# Nanobody designs against a YgjP-like metallopeptidase domain

A phenylalanine on a target helix lay where all three of the nanobody's CDR loops converged. The target was a YgjP-like metallopeptidase domain-containing protein from the Parcubacteria group.

Target sequence: MNMKRRKRFCNSYKELAINFADNRIKYFNSFYNFKINRIAIKNTSTRWGSCSSKKNLNFNYKIIFLKPKLADYLIVHELCHLGELNHSKRFWALVKQTIPDYGIINKELRRIPVKNV

Starting nanobody: EVQLVESGGGLVQPGGSLTLSCAASGFTVSDAVNAWYRQAPGKKRELVAGISYGGITFYMDSVKGRFTISRDNAKNSVYLQMNSLRAEDTAVYYCAALRYGPKLRMYWGQGTLVTVSS

This is the structural model for those sequences.
Amino acid sequence: MNMKRRKRFCNSYKELAINFADNRIKYFNSFYNFKINRIAIKNTSTRWGSCSSKKNLNFNYKIIFLKPKLADYLIVHELCHLGELNHSKRFWALVKQTIPDYGIINKELRRIPVKNV
Amino acid sequence: EVQLVESGGGLVQPGGSLTLSCAASGFTVSDAVNAWYRQAPGKKRELVAGISYGGITFYMDSVKGRFTISRDNAKNSVYLQMNSLRAEDTAVYYCAALRYGPKLRMYWGQGTLVTVSS
Repeated sequence: MNMKRRKRFCNSYKELAINFADNRIKYFNSFYNFKINRIAIKNTSTRWGSCSSKKNLNFNYKIIFLKPKLADYLIVHELCHLGELNHSKRFWALVKQTIPDYGIINKELRRIPVKNV
Repeated sequence: EVQLVESGGGLVQPGGSLTLSCAASGFTVSDAVNAWYRQAPGKKRELVAGISYGGITFYMDSVKGRFTISRDNAKNSVYLQMNSLRAEDTAVYYCAALRYGPKLRMYWGQGTLVTVSS
């Protein structure tokens, strides 16, 4: 065992998560064409993701452990906040463009708190 | 005990192809996020390709279209198919696994050298 591997380990799972998120955002944003300022990876116990008014998207690194449909829903959810910050009818119309069954997926995700993953 | 053993490195000419293999023991590859990293002399270790717990593959921009990561659950192995190799792909390649659990831990193989030179 060597201590150099442990230091690189911390940076490495951030790299996995950011590259995963970037891949999925590029795919979905081809349908929306929103302007994104920054994408970041967070390690919090409470949130899967967020979008700021400055067009910054944040995702919990644990998204890489979710089933594909749950992970993609989280990506699209935060991406669509670039069009609508509130959870209005207009926001959900944006989500529905690529995730037509979002209601079922959202219900499933609510049963999976970040700290339980 | 968890082990990752890489194989398949070697000397190859530019434009050539090589397949790297990573045999896993002590865990099931489908229960982890699997990845290939590389480190060239004097450079930081960098992510090359990954496959998420749910099976989604992703790649660094410099290798997209040339490299393919895959997983064979029956052989408990992870692969990196490398095509259209370039001199800048020369590096030690590392297999890595991030296992899900209450204590996250990244496991690393010992590396396999890939040299691309004319």

All structures and binding effects here were a prediction model's plausible guesses, not measurements. Numbering ran sequentially along each chain, without an antibody scheme.

That phenylalanine, F65, formed a hydrophobic surface with target L16, F20 and I64. Each design was made from and compared with the best so far, called the working design, and mutations were carried forward only where stated.

## Design 1

The binder was altered by V to M at position 33 and R to Q at position 105. V33 in CDR1 had rested against target L16, I64 and F65, while R105 had no steady contact. The predicted grip loosened, and no reliable pose emerged. Methionine may have crowded the interface, but neither mutation was tested alone.

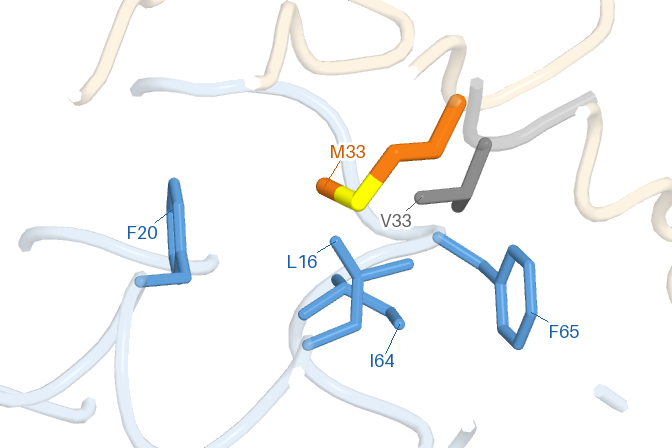
V to M at position 33 near target L16, F20, I64 and F65, with the old side chain gray, the new orange and target residues blue. Only one of the repeated predictions is pictured each time, with dashes for its possible hydrogen bonds; the text follows the consensus of the predictions, so the two can differ.

## Design 2

M to V at position 106 shortened a CDR3 side chain that lay against target S12 and L16. With valine installed, the nanobody was predicted to be an inferior binder. Its placement was uncertain, but valine plausibly lacked methionine's reach and flexibility.

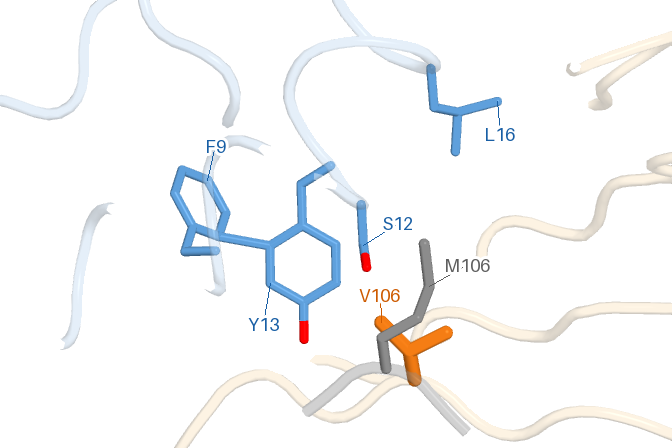
M to V at position 106, with target F9, S12, Y13 and L16.

## Design 3

V to L at position 33 came with R to I at position 99. V33 had contacted target L16, I64 and F65, and R99 had grazed that same F65. Computed binding came out weaker than for the working design, with no dependable pose. Both longer replacements for V33 had now accompanied losses, suggesting limited room, although each had a partner mutation.

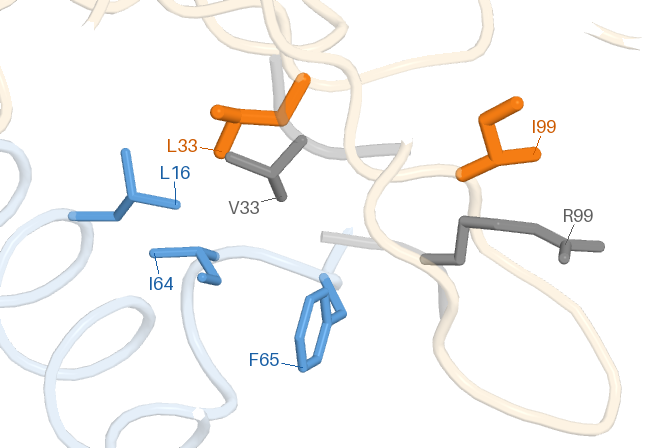
V to L at position 33 and R to I at position 99, with target L16, I64 and F65.

## Design 4

A to S at position 35 added a hydroxyl to a binder residue that just brushed target L16. The modelled grip loosened, and the pose was unresolved. The hydroxyl may have been buried without a hydrogen-bond partner.

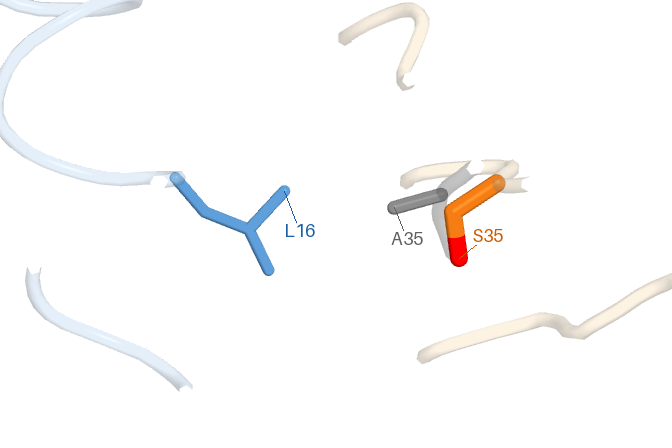
A to S at position 35, with target L16.

## Design 5

M to H at position 106 put a polar ring where methionine had met target S12 and L16. With it installed, the nanobody was expected to be a far inferior binder. No trustworthy pose was found. Like valine, histidine probably could not mimic a flexible, nonpolar chain.

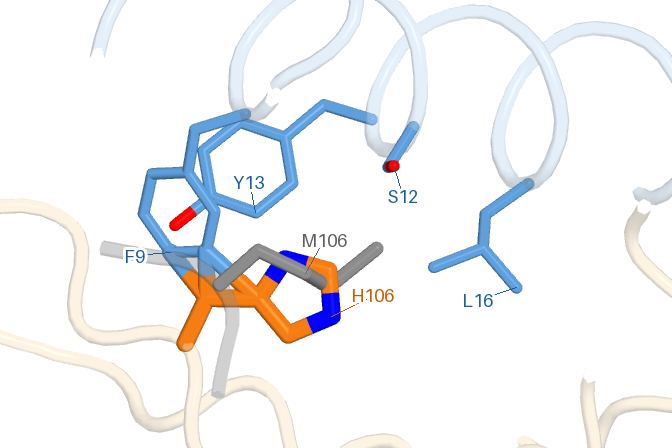
M to H at position 106, with target F9, S12, Y13 and L16.

## Design 6

L to V at position 104 trimmed a CDR3 residue that leaned on target Y61 and F65. Predicted binding came out weaker than for the working design. The new contacts were uncertain, though valine may have fallen short of those aromatic rings.

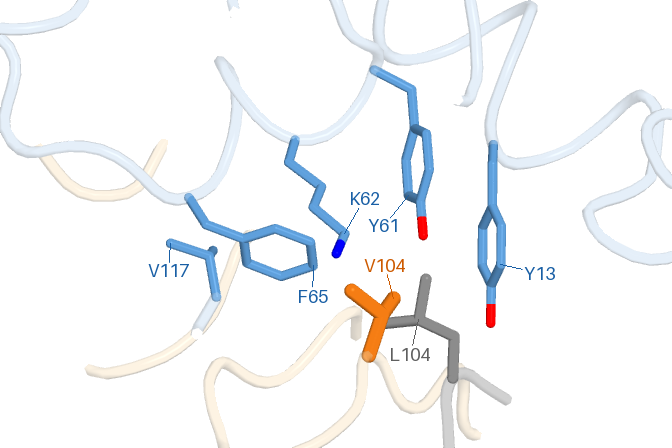
L to V at position 104, with target Y13, Y61, K62, F65 and V117.

## Design 7

The binder was altered by F to E at position 58, whose ring in CDR2 had covered target L16, N19, F20 and N23. Its predicted grip loosened greatly, leaving no credible pose. Glutamate likely gave up broad packing while forcing a charge against nonpolar side chains.

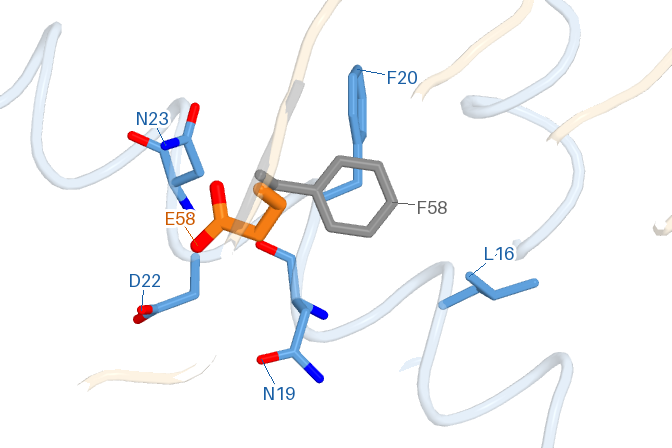
F to E at position 58, laid onto the earlier design's pose, with target L16, N19, F20, D22 and N23.

## Design 8

G to R at position 54 replaced a CDR2 glycine that skimmed target I64, L66 and P68. With arginine installed, the nanobody was modelled as a far inferior binder and could not be placed reliably. The loop may have needed glycine's small size or backbone freedom.

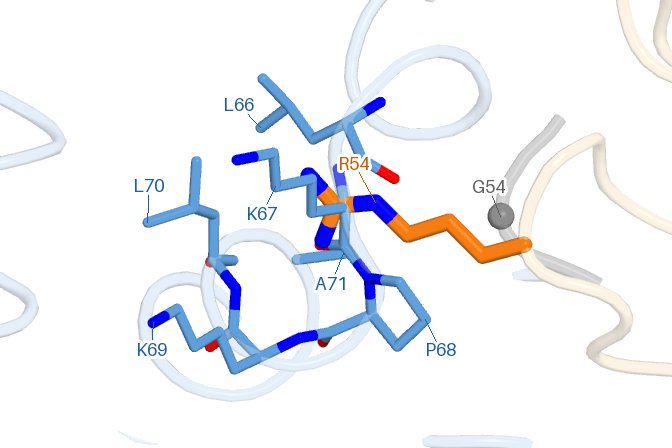
G to R at position 54, laid onto the earlier pose, with target L66, K67, P68, K69, L70 and A71.

## Design 9

A to L at position 35 enlarged the residue that had lightly touched target L16. Computed binding came out far weaker, without a settled pose. Together with the serine result, this suggested a space suited to something both small and nonpolar.

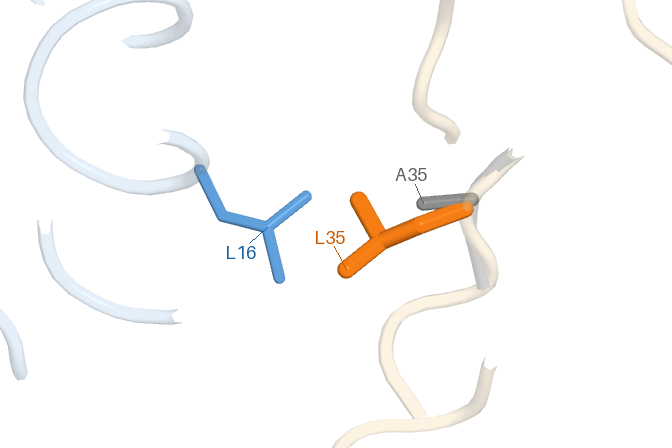
A to L at position 35, laid onto the earlier pose, with target L16.

## Design 10

The binder was altered by G to R at position 54 and L to F at position 98. G54 had skimmed target I64, L66 and P68, while L98 in CDR3 had nestled against target Y13, L16 and F65. The predicted grip loosened sharply, and the pose was undetermined. Arginine alone had already caused a large loss, so phenylalanine's effect remained unknown.

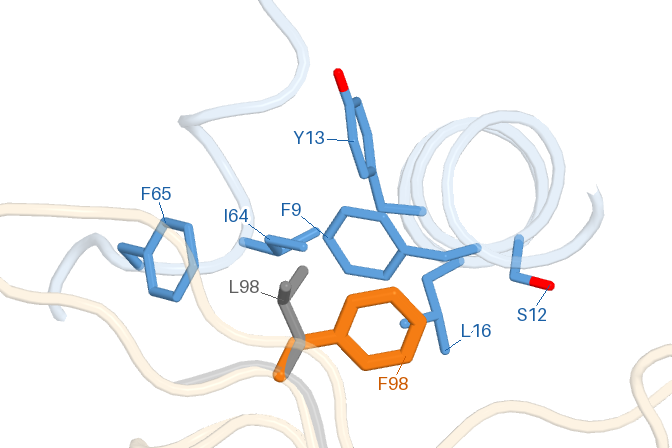
L to F at position 98, laid onto the earlier pose, with target F9, S12, Y13, L16, I64 and F65.

## Design 11

Y to V at position 53 replaced a CDR2 tyrosine that lay against target F65 and shared a backbone-to-backbone hydrogen bond with target I64. With valine installed, the nanobody was predicted to be a far superior binder, and it became the working design.

V53 kept both interactions, while binder Y37 lost its hydrogen bond to the backbone of target S12. These contacts did not explain the gain. Perhaps a compact, beta-branched residue seated more easily beside target F65 or steadied the bonded backbone.

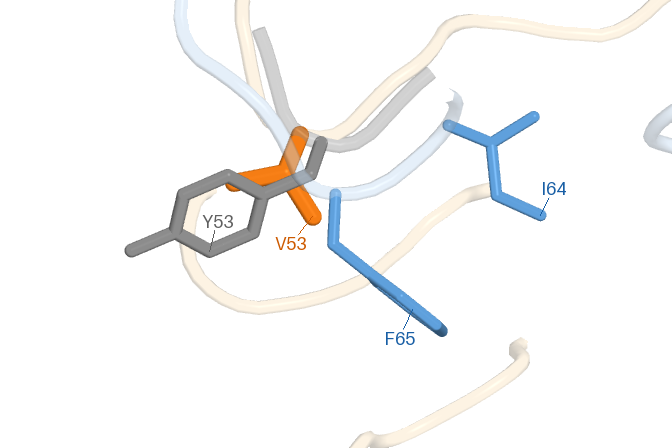
Y to V at position 53, with target I64 and F65.

## Design 12

F to P at position 58 was paired with Y to R at position 59. F58 had spanned target L16, N19, F20 and N23, and Y59 had only grazed the last of these. Predicted binding came out far weaker than for the new working design, with no clear pose. Proline could have removed packing and distorted the strand, though arginine's share was not separable.

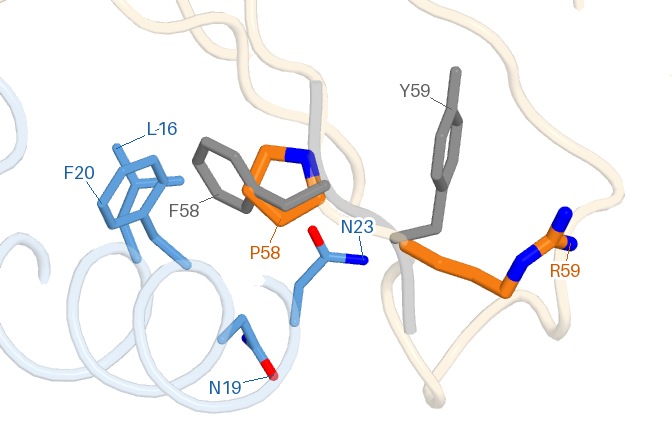
F to P at position 58 and Y to R at position 59, with target L16, N19, F20 and N23.

## Design 13

The binder was altered by V to E at position 53 and F to Y at position 58. V53 had engaged target I64 and F65, and F58 had covered target L16, N19, F20 and N23. The modelled grip loosened greatly, and no placement was convincing. Both mutations brought polar groups toward hydrophobic surface, and either could have been responsible.

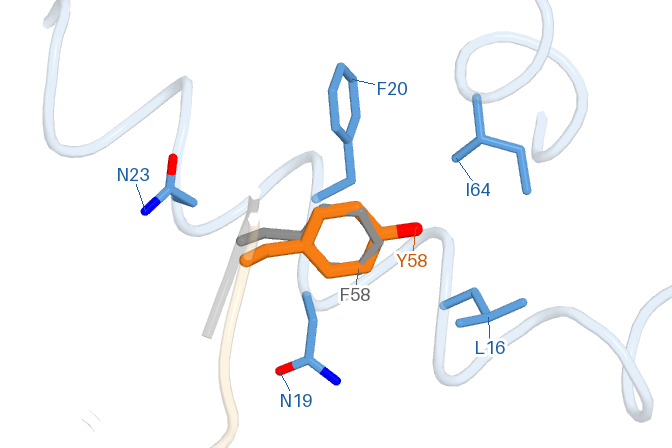
F to Y at position 58, with target L16, N19, F20, N23 and I64.

## Design 14

F to I at position 58 put a branched aliphatic chain where the ring had met target L16, N19, F20 and N23. With it installed, the nanobody was expected to be a far inferior binder. Its pose was unreliable. Hydrophobicity alone seemed insufficient, and the flat ring probably mattered too.

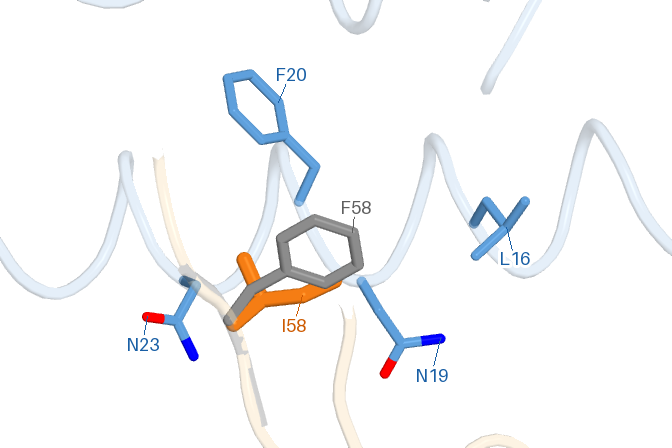
F to I at position 58, laid onto the earlier pose, with target L16, N19, F20 and N23.

## Design 15

N to M at position 34 came with S to T at position 52. N34 had no steady target contact, whereas S52 touched target F20 and I64 in the working design. Computed binding came out stronger, and both mutations were carried forward alongside V53.

T52 kept the same partners, and M34 still made no lasting contact. Threonine's extra methyl may have improved the fit, or methionine may have supported the nanobody's fold, but neither was isolated.

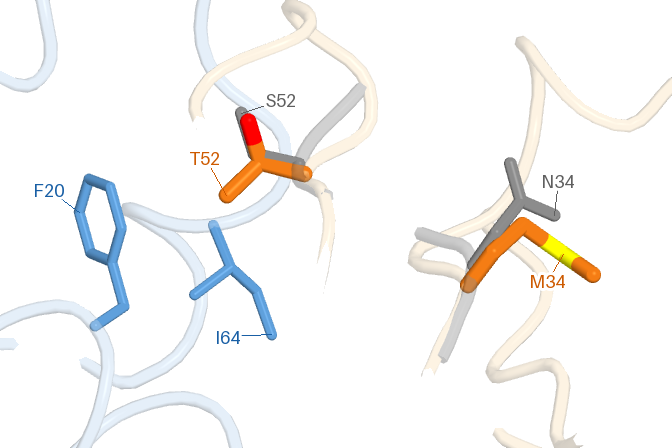
S to T at position 52 and N to M at position 34, with target F20 and I64.

## Design 16

The binder was altered by L to I at position 98, which had sat against target Y13, L16 and F65. Its predicted grip loosened greatly.

I98 kept those partners, but binder Y37 lost its hydrogen bond and packing with target E15, and binder T52 lost target I64. Binder L47 gained a backbone hydrogen bond to target E15, while binder D61 came near the like-charged target D22. Moving one branch point apparently shifted the wider interface.

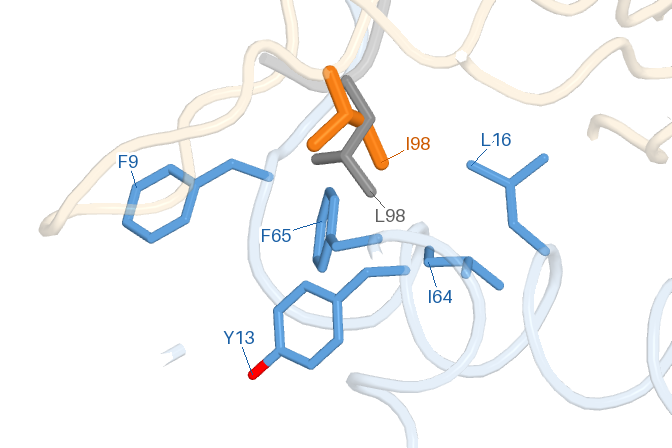
L to I at position 98, with target F9, Y13, L16, I64 and F65.

## Design 17

G to L at position 54 added a nonpolar side chain where glycine had brushed target L66 and P68. With leucine installed, the nanobody was predicted to be a far inferior binder, with no firm pose. Since arginine had also fared badly, bulk or backbone strain seemed a likelier cause than charge.

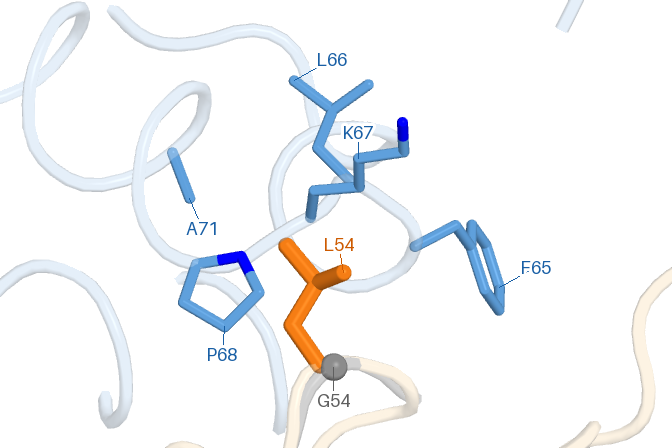
G to L at position 54, laid onto the earlier pose, with target F65, L66, K67, P68 and A71.

## Design 18

I to Y at position 56 enlarged a CDR2 residue that rested on target F20 and P68. Modelled binding came out weaker than for the working design.

Y56 kept those contacts, reached target R24 and D72, and hydrogen-bonded to the latter. Binder Y59, however, lost a backbone hydrogen bond to target N23. The added contacts may not have repaid that loss and the cost of stripping water from charged residues.

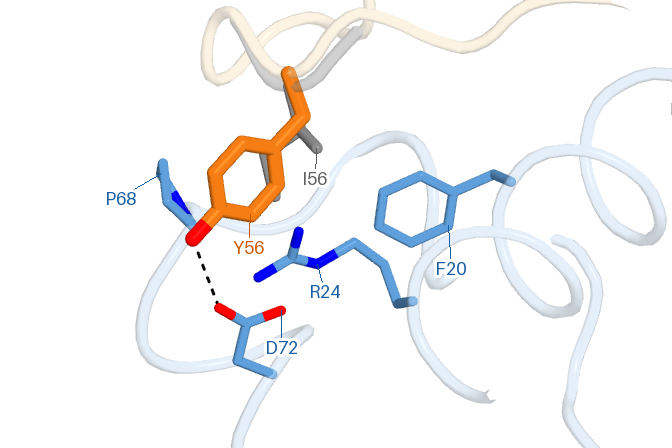
I to Y at position 56, with target F20, R24, P68 and D72.

## Design 19

The binder was altered by P to G at position 102, a CDR3 residue without steady target contact. Its predicted grip tightened, and the mutation was kept.

G102 made no steady contact either, but binder V33 regained the packing against target L16 seen at the start. A more flexible loop may have let the neighbouring residues settle.

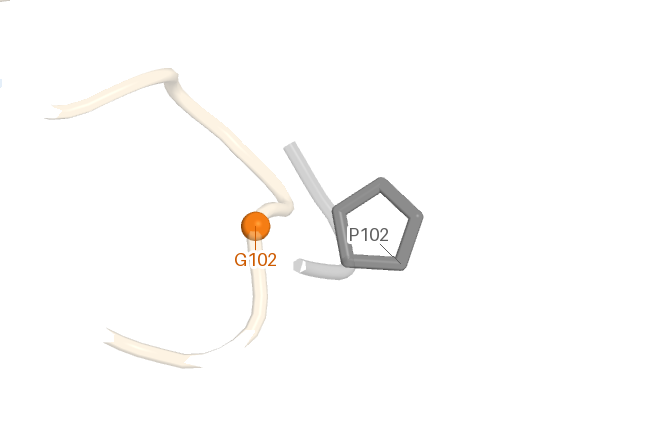
P to G at position 102, with no target residue close enough to be drawn.

## The final design

Design 19 was the best overall, with a confidently modelled interface and far better predicted binding than the start. It carried N to M at position 34, S to T at position 52, Y to V at position 53 and P to G at position 102.

Final sequence: EVQLVESGGGLVQPGGSLTLSCAASGFTVSDAVMAWYRQAPGKKRELVAGITVGGITFYMDSVKGRFTISRDNAKNSVYLQMNSLRAEDTAVYYCAALRYGGKLRMYWGQGTLVTVSS

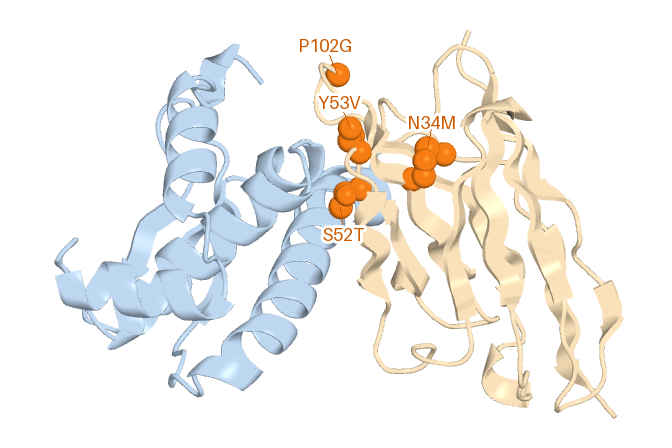
The whole final complex, with the target pale blue, the binder pale orange and side chains that differ from the start as orange spheres.

## What the target wanted

The predictions favored closely fitted, nonpolar cover for target L16, F20, I64 and F65. On the binder, that meant phenylalanine at 58, leucine at 98 and 104, flexible methionine at 106, isoleucine over tyrosine at 56 and, less certainly, valine at 33. Position 53 did best with compact valine against target F65, its backbone bonded to target I64. Binder T52 and M34 were favored as a pair, and glycine was preferred to proline at 102.

Other contacts in the final model went untested by mutation. Binder L47 lay against target E15, L16 and N19, and binder Y100 against target F65 and V117. Binder Y37 hydrogen-bonded to target E15, and binder D61 formed a salt bridge with target K26.

The predictions disfavored enlarging binder A35 or G54, bringing polar or charged groups onto the hydrophobic surface, and shortening or rebranching the CDR3 side chains at 98, 104 and 106. They rewarded the fit of existing contacts more than the addition of new ones at the rim.